Designing a nanobody against a saposin B-type domain

A proline set within a helix, among valine, leucine and isoleucine side chains, marks this binding site. The target is a saposin B-type domain-containing protein from Tigriopus californicus, and the binder is a nanobody. Every structure here, like every gain, loss or lack of change, is a computational estimate rather than a measurement.

Target sequence: MKTSAVFLLALVASTMAVPHHSNMKALSQARIDVFCDICQVLIQDLDDFITDDTTEGDILGFLENICVPLGLIGLEDICRSFIEEYGPDIIDQLVNENLSPSLLCGPQGLGICDA

Starting nanobody: QVQLQESGGGLVQAGGSLRLSCAASGSTSSPFLMGWYRQAPGKQRELVAAILSSSTTYYANSVKGRFTISRDNAANTVYLQMNSLKPEDTAVYYCNVWQPNRTGGFDQYWGQGTQVTVSS

Numbering runs sequentially along each chain, not by an antibody scheme, and all mutations are in the binder. The proline is the target's Pro69, touched by binder Phe32 and Leu33 in the CDR1 loop and Trp98 and Phe106 in CDR3. From CDR2, Leu52 meets target Val41 and Leu70. Each mutant is built on, and compared with, the best design so far, called the working design, which is initially the starting nanobody.

We begin with tryptophan 98 to glutamate and glycine 105 to serine, and the modelled interaction gets weaker. Trp98 covers target Val68, Pro69 and Leu72, while Gly105 only grazes target Asn65. The mutant cannot be placed reliably, so its contacts are unknown, but a charged carboxylate is probably a poor substitute for a broad ring on this oily surface.

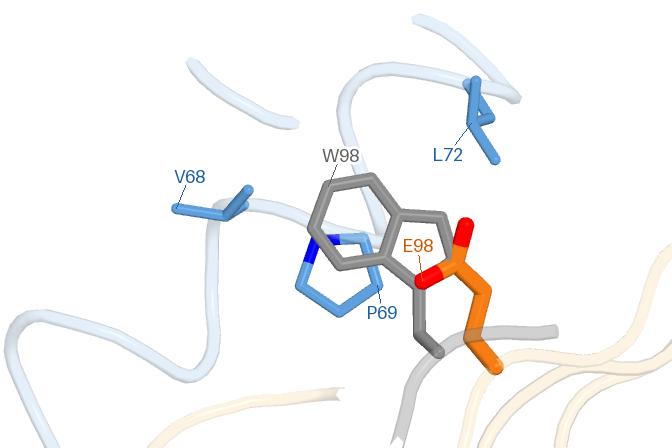
Tryptophan 98 to glutamate near Val68, Pro69 and Leu72, with the old side chain gray, the new one orange and target residues blue. Here and below, any dashes link polar atoms that lie close in one sampled model; the description keeps to bonds found in a majority of the models.

Serine 54 to threonine, proline 100 to arginine and threonine 103 to aspartate give a predicted gain. Pro100 in CDR3 had no stable contact, whereas Arg100 forms a salt bridge with target Asp45 and lies against target Phe62. Arginine suits such a spot, offering a charged tip on a long stem. Thr54 touches the target only lightly, Asp103 makes no lasting contact, and framework Tyr37 loses its hydrogen bond to the target's Leu72 backbone. Arg100 is the likeliest contributor, though it is not tested alone. This becomes the working design.

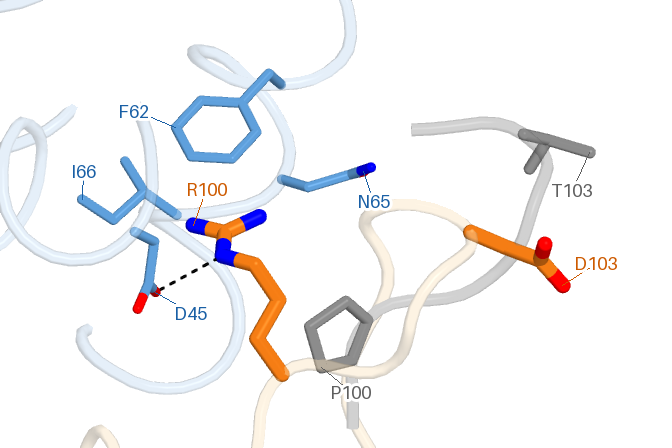
Proline 100 to arginine and threonine 103 to aspartate, with target Asp45, Phe62, Asn65 and Ile66.

With arginine 100 to glutamate and phenylalanine 106 to methionine, computed binding goes down. No dependable binding geometry emerges. Glutamate would bring negative charge toward target Asp45, and methionine removes the ring lying on target Asn65, Ile66 and Pro69. Either could explain the loss.

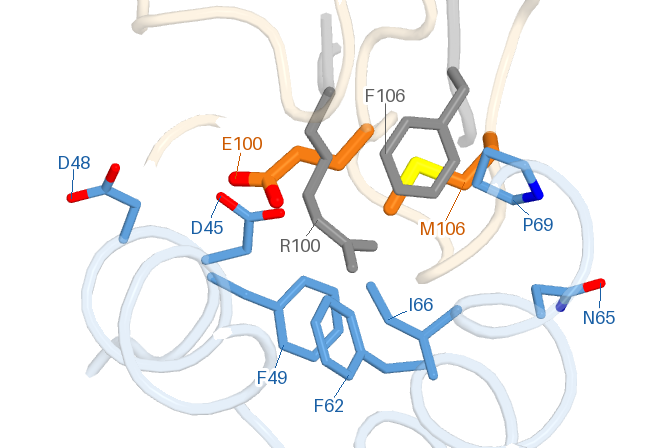
Arginine 100 to glutamate and phenylalanine 106 to methionine, with target Asp45, Phe62, Ile66 and Pro69.

Combining phenylalanine 32 to tryptophan, tryptophan 98 to glutamine and phenylalanine 106 to valine brings a large predicted loss. All the original rings touch target Pro69, and Phe32 also reaches target Val41, Ile66 and Leu70. The mutant's position is uncertain, but making one ring bigger and replacing the others with polar or short side chains plausibly dismantles the hydrophobic core.

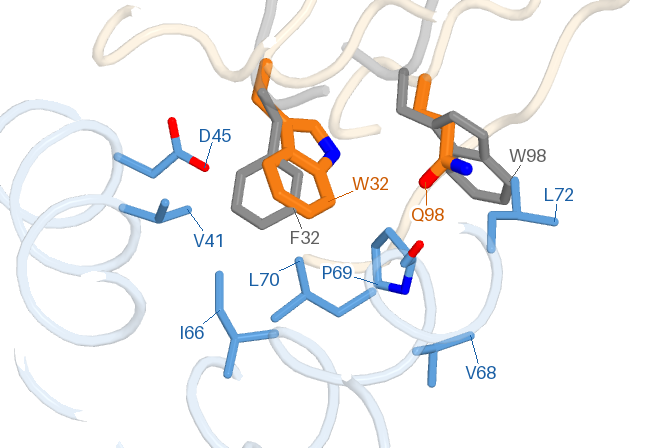
Phenylalanine 32 to tryptophan and tryptophan 98 to glutamine, with target Val41, Ile66, Pro69 and Leu72.

The set of leucine 33 to phenylalanine, alanine 50 to isoleucine and tyrosine 58 to isoleucine is predicted to be harmful. In the working design, Leu33 and the CDR2 residues Ala50 and Tyr58 gather around target Ile73. Extra bulk at 33 and 50 may crowd it, but without a trustworthy placement this remains a guess.

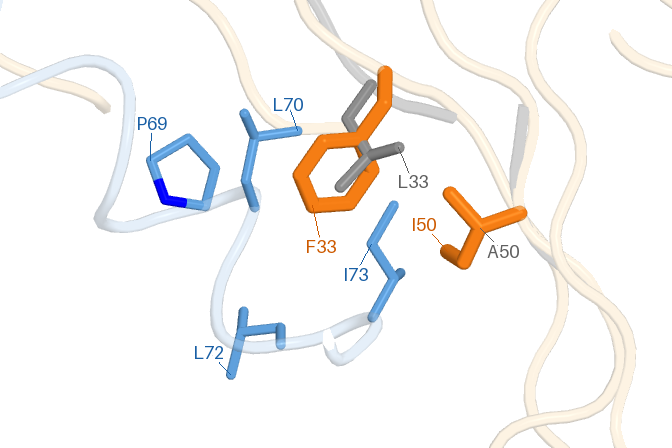
Leucine 33 to phenylalanine and alanine 50 to isoleucine, laid onto the earlier pose beside target Pro69 and Ile73.

For serine 30 to alanine, arginine 100 to tyrosine and phenylalanine 106 to valine, computed binding falls sharply. Ser30 in CDR1 merely brushes target Gln44, so suspicion falls on the other mutations. Tyrosine cannot form a salt bridge with target Asp45, and valine offers much less surface to target Ile66 and Pro69. Again the complex is not modelled with confidence.

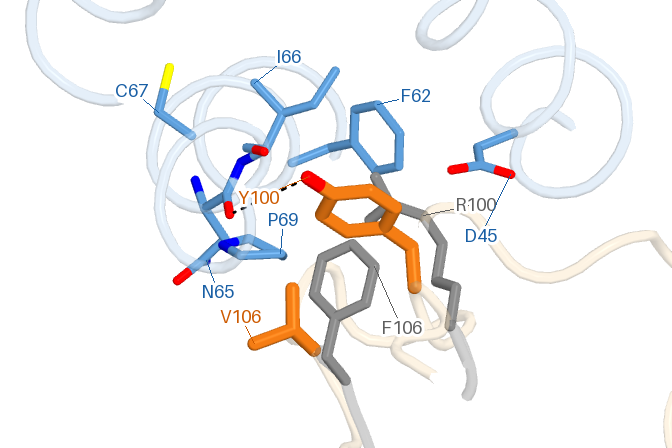
Arginine 100 to tyrosine and phenylalanine 106 to valine, with target Asp45, Phe62, Ile66 and Pro69.

Threonine 56 to leucine with glutamine 108 to tyrosine is predicted to be harmless. In CDR2, position 56 exchanges a hydrogen bond to target Asp37 for faint contact with Asp37 and Leu75. In CDR3, position 108 loses a marginal touch on target Leu72. That hydrogen bond seems dispensable, perhaps because water can replace it. The working design stays.

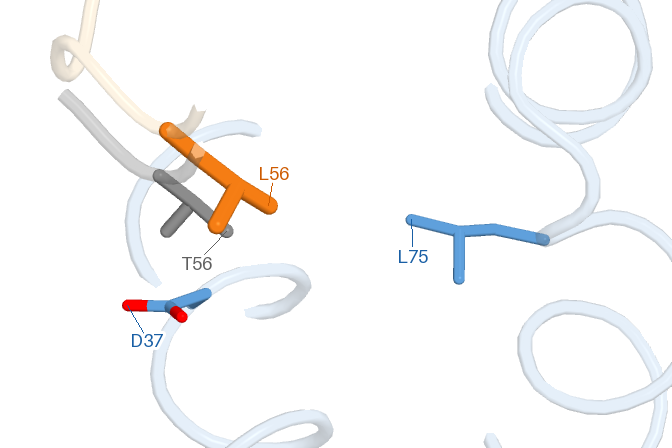
Threonine 56 to leucine, with target Asp37 and Leu75.

The modelled interaction weakens with phenylalanine 32 to tryptophan and serine 53 to threonine. Trp32 keeps target Val41, Pro69 and Leu70 but loses Ile66, so a larger ring need not make more contact. Thr53 in CDR2 loses the serine's hydrogen bond to target Gln44. Both may contribute.

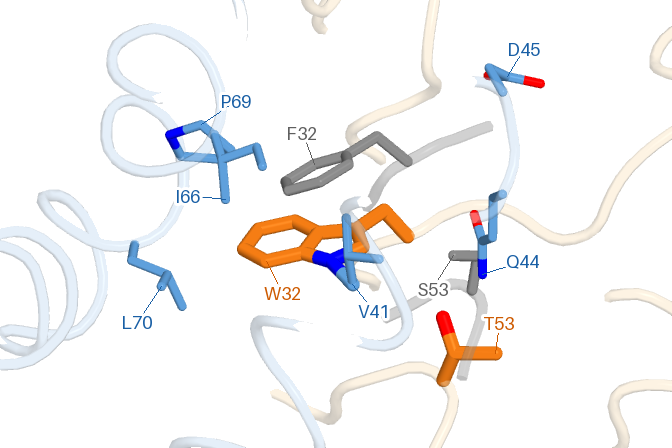
Phenylalanine 32 to tryptophan and serine 53 to threonine, with target Val41, Gln44, Ile66 and Pro69.

Leucine 33 to tyrosine and threonine 56 to glutamate produce a predicted loss. Tyr33 retains target Ile73 but trades Pro69 for Leu72. Glu56 replaces the hydrogen bond to target Asp37 with a close approach of like charges. Repulsion and poorer coverage of the proline are both reasonable explanations.

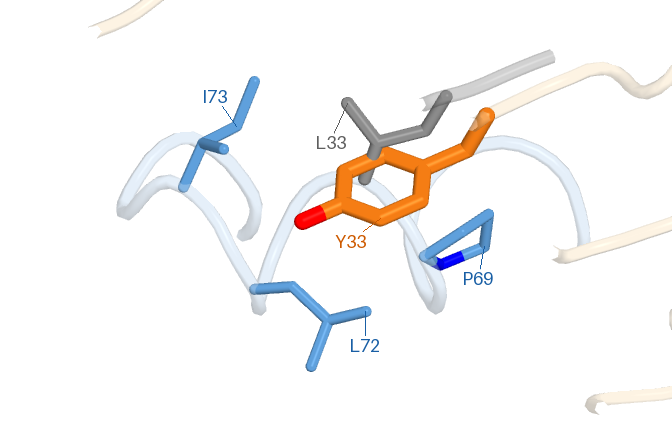
Leucine 33 to tyrosine, with target Pro69, Leu72 and Ile73.

Serine 30 to alanine, leucine 52 to phenylalanine and glycine 105 to serine leave computed binding about level. Phe52 keeps target Val41 and Leu70 and adds Ile73, Ala30 loses touch with the target, and Ser105 still skims target Asn65. The binder shifts, letting Tyr37 pack on and hydrogen-bond to target Leu72 while Thr54 meets target Gln44. Added contacts need not mean a gain, and the mutant is not kept.

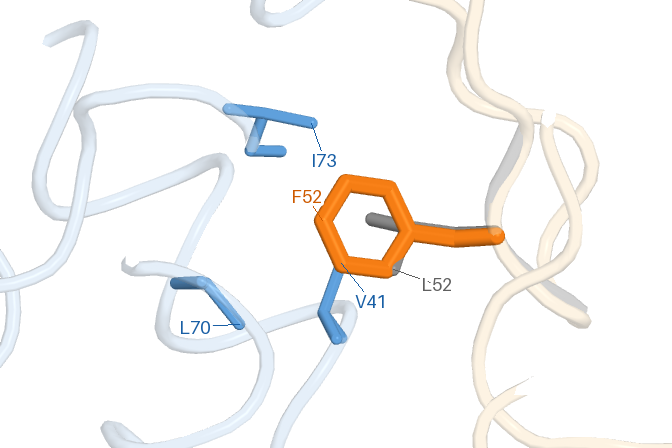
Leucine 52 to phenylalanine near target Val41, Leu70 and Ile73, with the old binder laid onto the new pose.

Phenylalanine 32 to tyrosine, threonine 56 to proline and glycine 104 to glutamate make little predicted difference. Tyr32 preserves the ring's packing and adds a hydrogen bond to the target's Ile66 backbone. Pro56 rests on target Asp37 without a hydrogen bond. Glu104 in CDR3 keeps the backbone bond to target Asn65 and reaches target Phe49, but approaches the like charge of target Asp58. Benefits and costs may cancel, and the working design is unchanged.

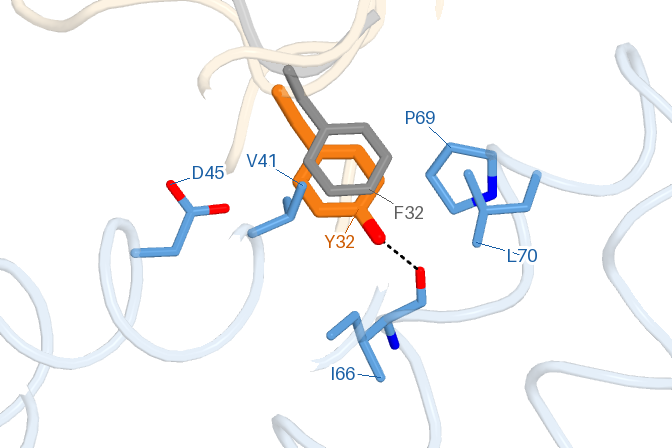
Phenylalanine 32 to tyrosine, with target Val41, Ile66, Pro69 and Leu70.

With serine 30 to arginine, serine 53 to asparagine and threonine 56 to leucine, the modelled interaction gets much stronger. Arg30 now hydrogen-bonds to target Gln44, while Asn53 gives up that role and lightly touches target Val41. Leu56 lies against target Asp37. Since Leu56 appeared earlier in a neutral mutant, positions 30 and 53 are likelier sources of the gain, and arginine's charge may suit the acidic surroundings. All three mutations enter the working design.

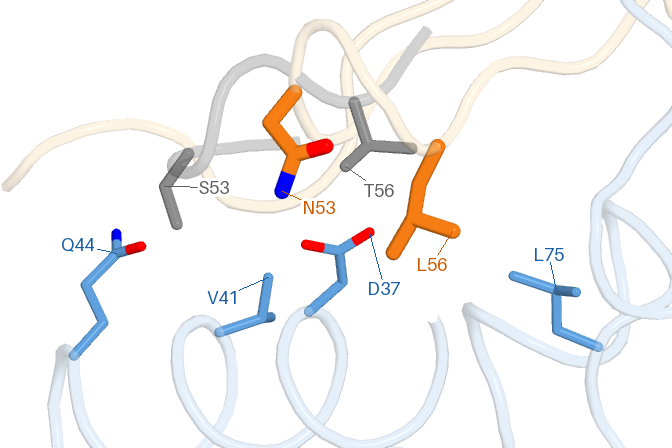
Threonine 56 to leucine and serine 53 to asparagine, with target Asp37, Val41 and Gln44.

Computed binding drops with leucine 33 to methionine and glycine 105 to threonine. Met33 keeps target Pro69 and adds Leu72, and Thr105 stays at the fringe of target Asn65. These contacts do not explain the loss, though a branched side chain might restrict the CDR3 backbone.

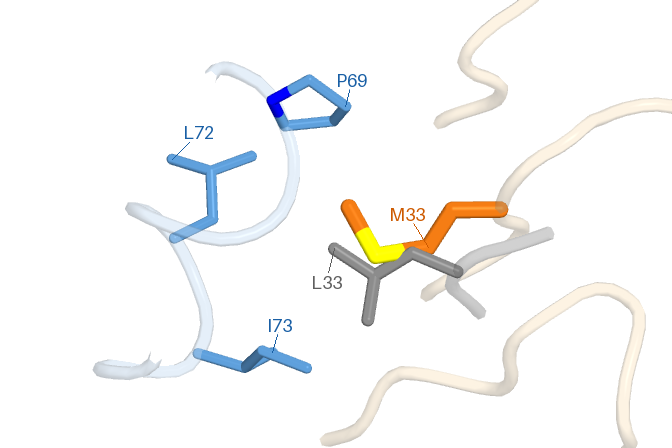
Leucine 33 to methionine, with target Pro69, Leu72 and Ile73.

Leucine 56 to arginine with arginine 100 to valine is predicted to be very harmful. Arg56 gains a salt bridge to target Asp37. Val100 still touches target Asp45 and Phe62 but cannot form the salt bridge there, and binder Gly104 loses its backbone bond to target Asn65. Salt bridges are apparently not interchangeable, and the one at 100 may also help position CDR3.

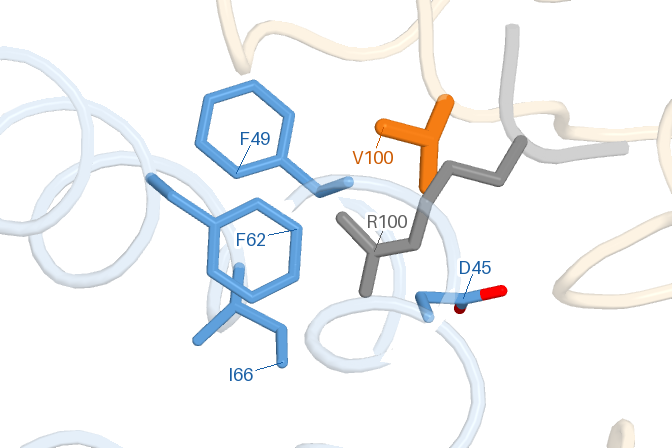
Arginine 100 to valine, with target Asp45, Phe49, Phe62 and Ile66.

Proline 31 to leucine and leucine 33 to methionine make computed binding go up. Position 31 has no stable target contact before or after, and Met33 touches target Pro69 as leucine did. Nearby, binder Arg30 trades its hydrogen bond to target Gln44 for packing against Asp45, while Leu52 and Thr54 settle onto target Val41 and Gln44, respectively. Met33 also featured in a weaker mutant, so removing the proline may matter more, perhaps by letting CDR1 adjust. This is the new working design.

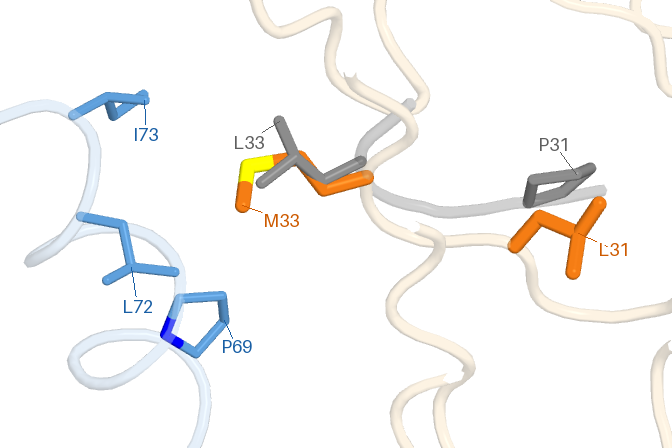
Leucine 33 to methionine and proline 31 to leucine, with target Pro69, Leu72 and Ile73.

A large predicted loss follows alanine 50 to glycine and leucine 52 to isoleucine. Both positions lose touch with target Ile73, though Ile52 keeps Val41 and Leu70. Binder Phe32 also lets go of target Leu70, and Thr54 of target Gln40 and Val41. Removing a methyl group and moving a branch point seem enough to loosen the surrounding fit.

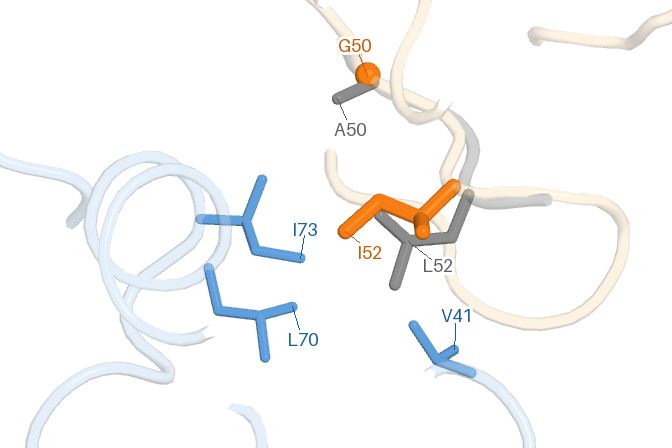
Leucine 52 to isoleucine and alanine 50 to glycine, with target Val41, Leu70 and Ile73.

Alanine 50 to aspartate, leucine 52 to glutamine and tyrosine 58 to phenylalanine make the modelled interaction much weaker. Asp50 presses a charge against target Ile73, and polar Gln52 only skims target Val41, Leu70 and Ile73. Phe58 keeps the tyrosine's contact with Ile73, while binder Phe32 loses target Leu70. The likely cost lies in taking polar groups out of water without offering them partners.

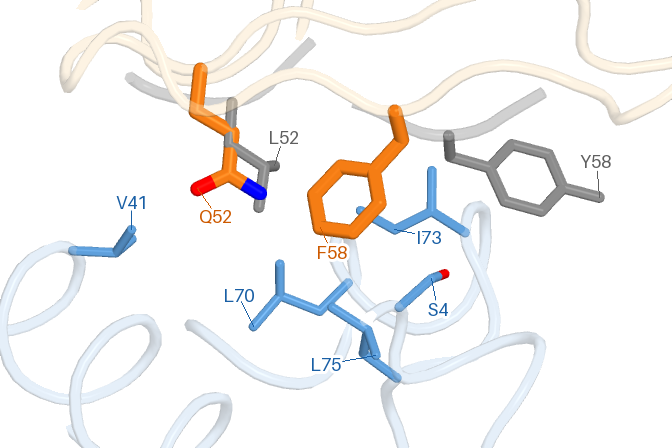
Leucine 52 to glutamine and tyrosine 58 to phenylalanine, with target Val41, Leu70, Ile73 and Leu75.

With serine 29 to phenylalanine, arginine 100 to leucine and aspartate 103 to serine, there is a predicted loss. Position 29 in CDR1 makes no steady contact either way, and Ser103 loses a faint touch on target Phe49. Leu100 packs against target Asp45 and Phe62 but lacks arginine's salt bridge and its hydrogen bond to the Phe62 backbone, suggesting that packing alone is insufficient here.

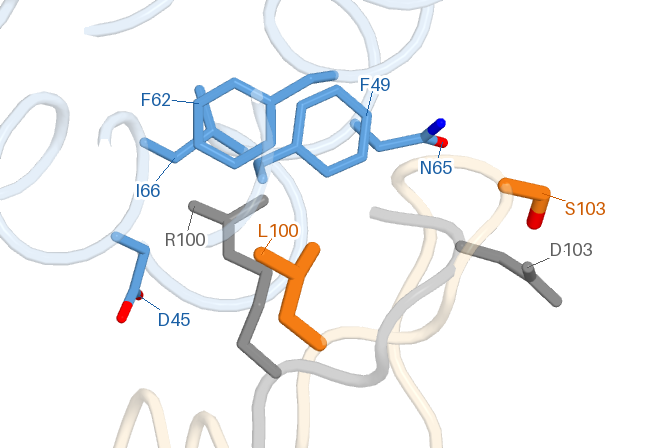
Arginine 100 to leucine and aspartate 103 to serine, with target Asp45, Phe49 and Phe62.

Serine 29 to phenylalanine, asparagine 53 to serine and aspartate 103 to serine lower computed binding. Ser53 replaces packing on target Gln44 with a hydrogen bond, but binder Leu52 loses target Ile73. Phe29 and Ser103 again have no lasting contacts. Because this pair accompanies a loss even with Arg100 intact, the previous result cannot be blamed on Leu100 alone.

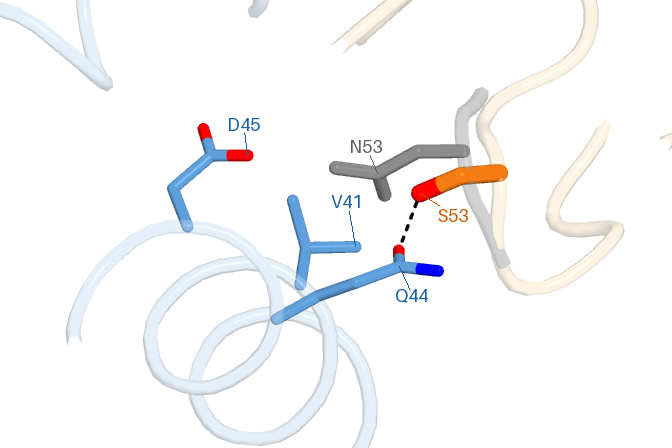
Asparagine 53 to serine, with target Val41, Gln44 and Asp45.

The best design overall is the working design carrying Arg30, Leu31, Met33, Asn53, Thr54, Leu56, Arg100 and Asp103. Its predicted binding is far stronger than the starting nanobody's, and its interface is modelled confidently.

Final nanobody: QVQLQESGGGLVQAGGSLRLSCAASGSTSRLFMMGWYRQAPGKQRELVAAILNTSLTYYANSVKGRFTISRDNAANTVYLQMNSLKPEDTAVYYCNVWQRNRDGGFDQYWGQGTQVTVSS

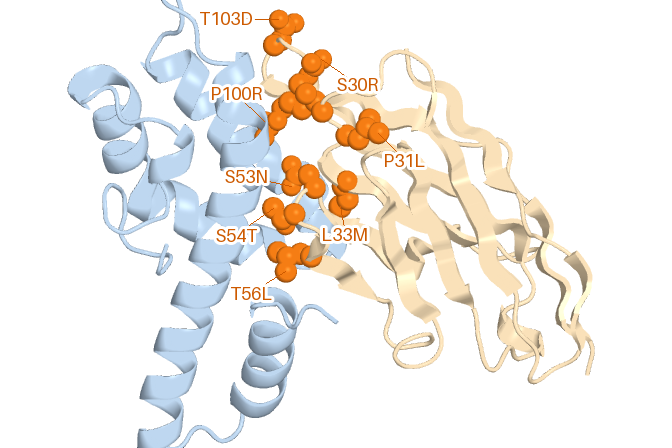
The whole final complex, with the target pale blue, the binder pale orange and side chains that differ from the start as orange spheres.

The predictions favor a closely fitted hydrophobic core around target Pro69, supplied by binder Phe32, Trp98 and Phe106, with leucine or methionine at 33. Tyrosine appears tolerated at 32. Target Val41, Leu70 and Ile73 are best served by leucine or phenylalanine at binder position 52, supported by a small Ala50 and an aromatic ring at 58. At the polar edge, the predictions favor Arg100 bridging to target Asp45 and lying on Phe62, with binder Arg30, Asn53 and Thr54 around target Gln44 and Asp45, and the Gly104 backbone bonded to target Asn65.

They disfavor polar or charged side chains at binder positions 50, 52 and 98, tryptophan at 32, aromatic rings at 33, isoleucine at 52, loss of the ring at 106, replacement of Arg100, and acidic residues facing target Asp37 or Asp45. Since every mutant combines mutations, these preferences are inferences from combinations.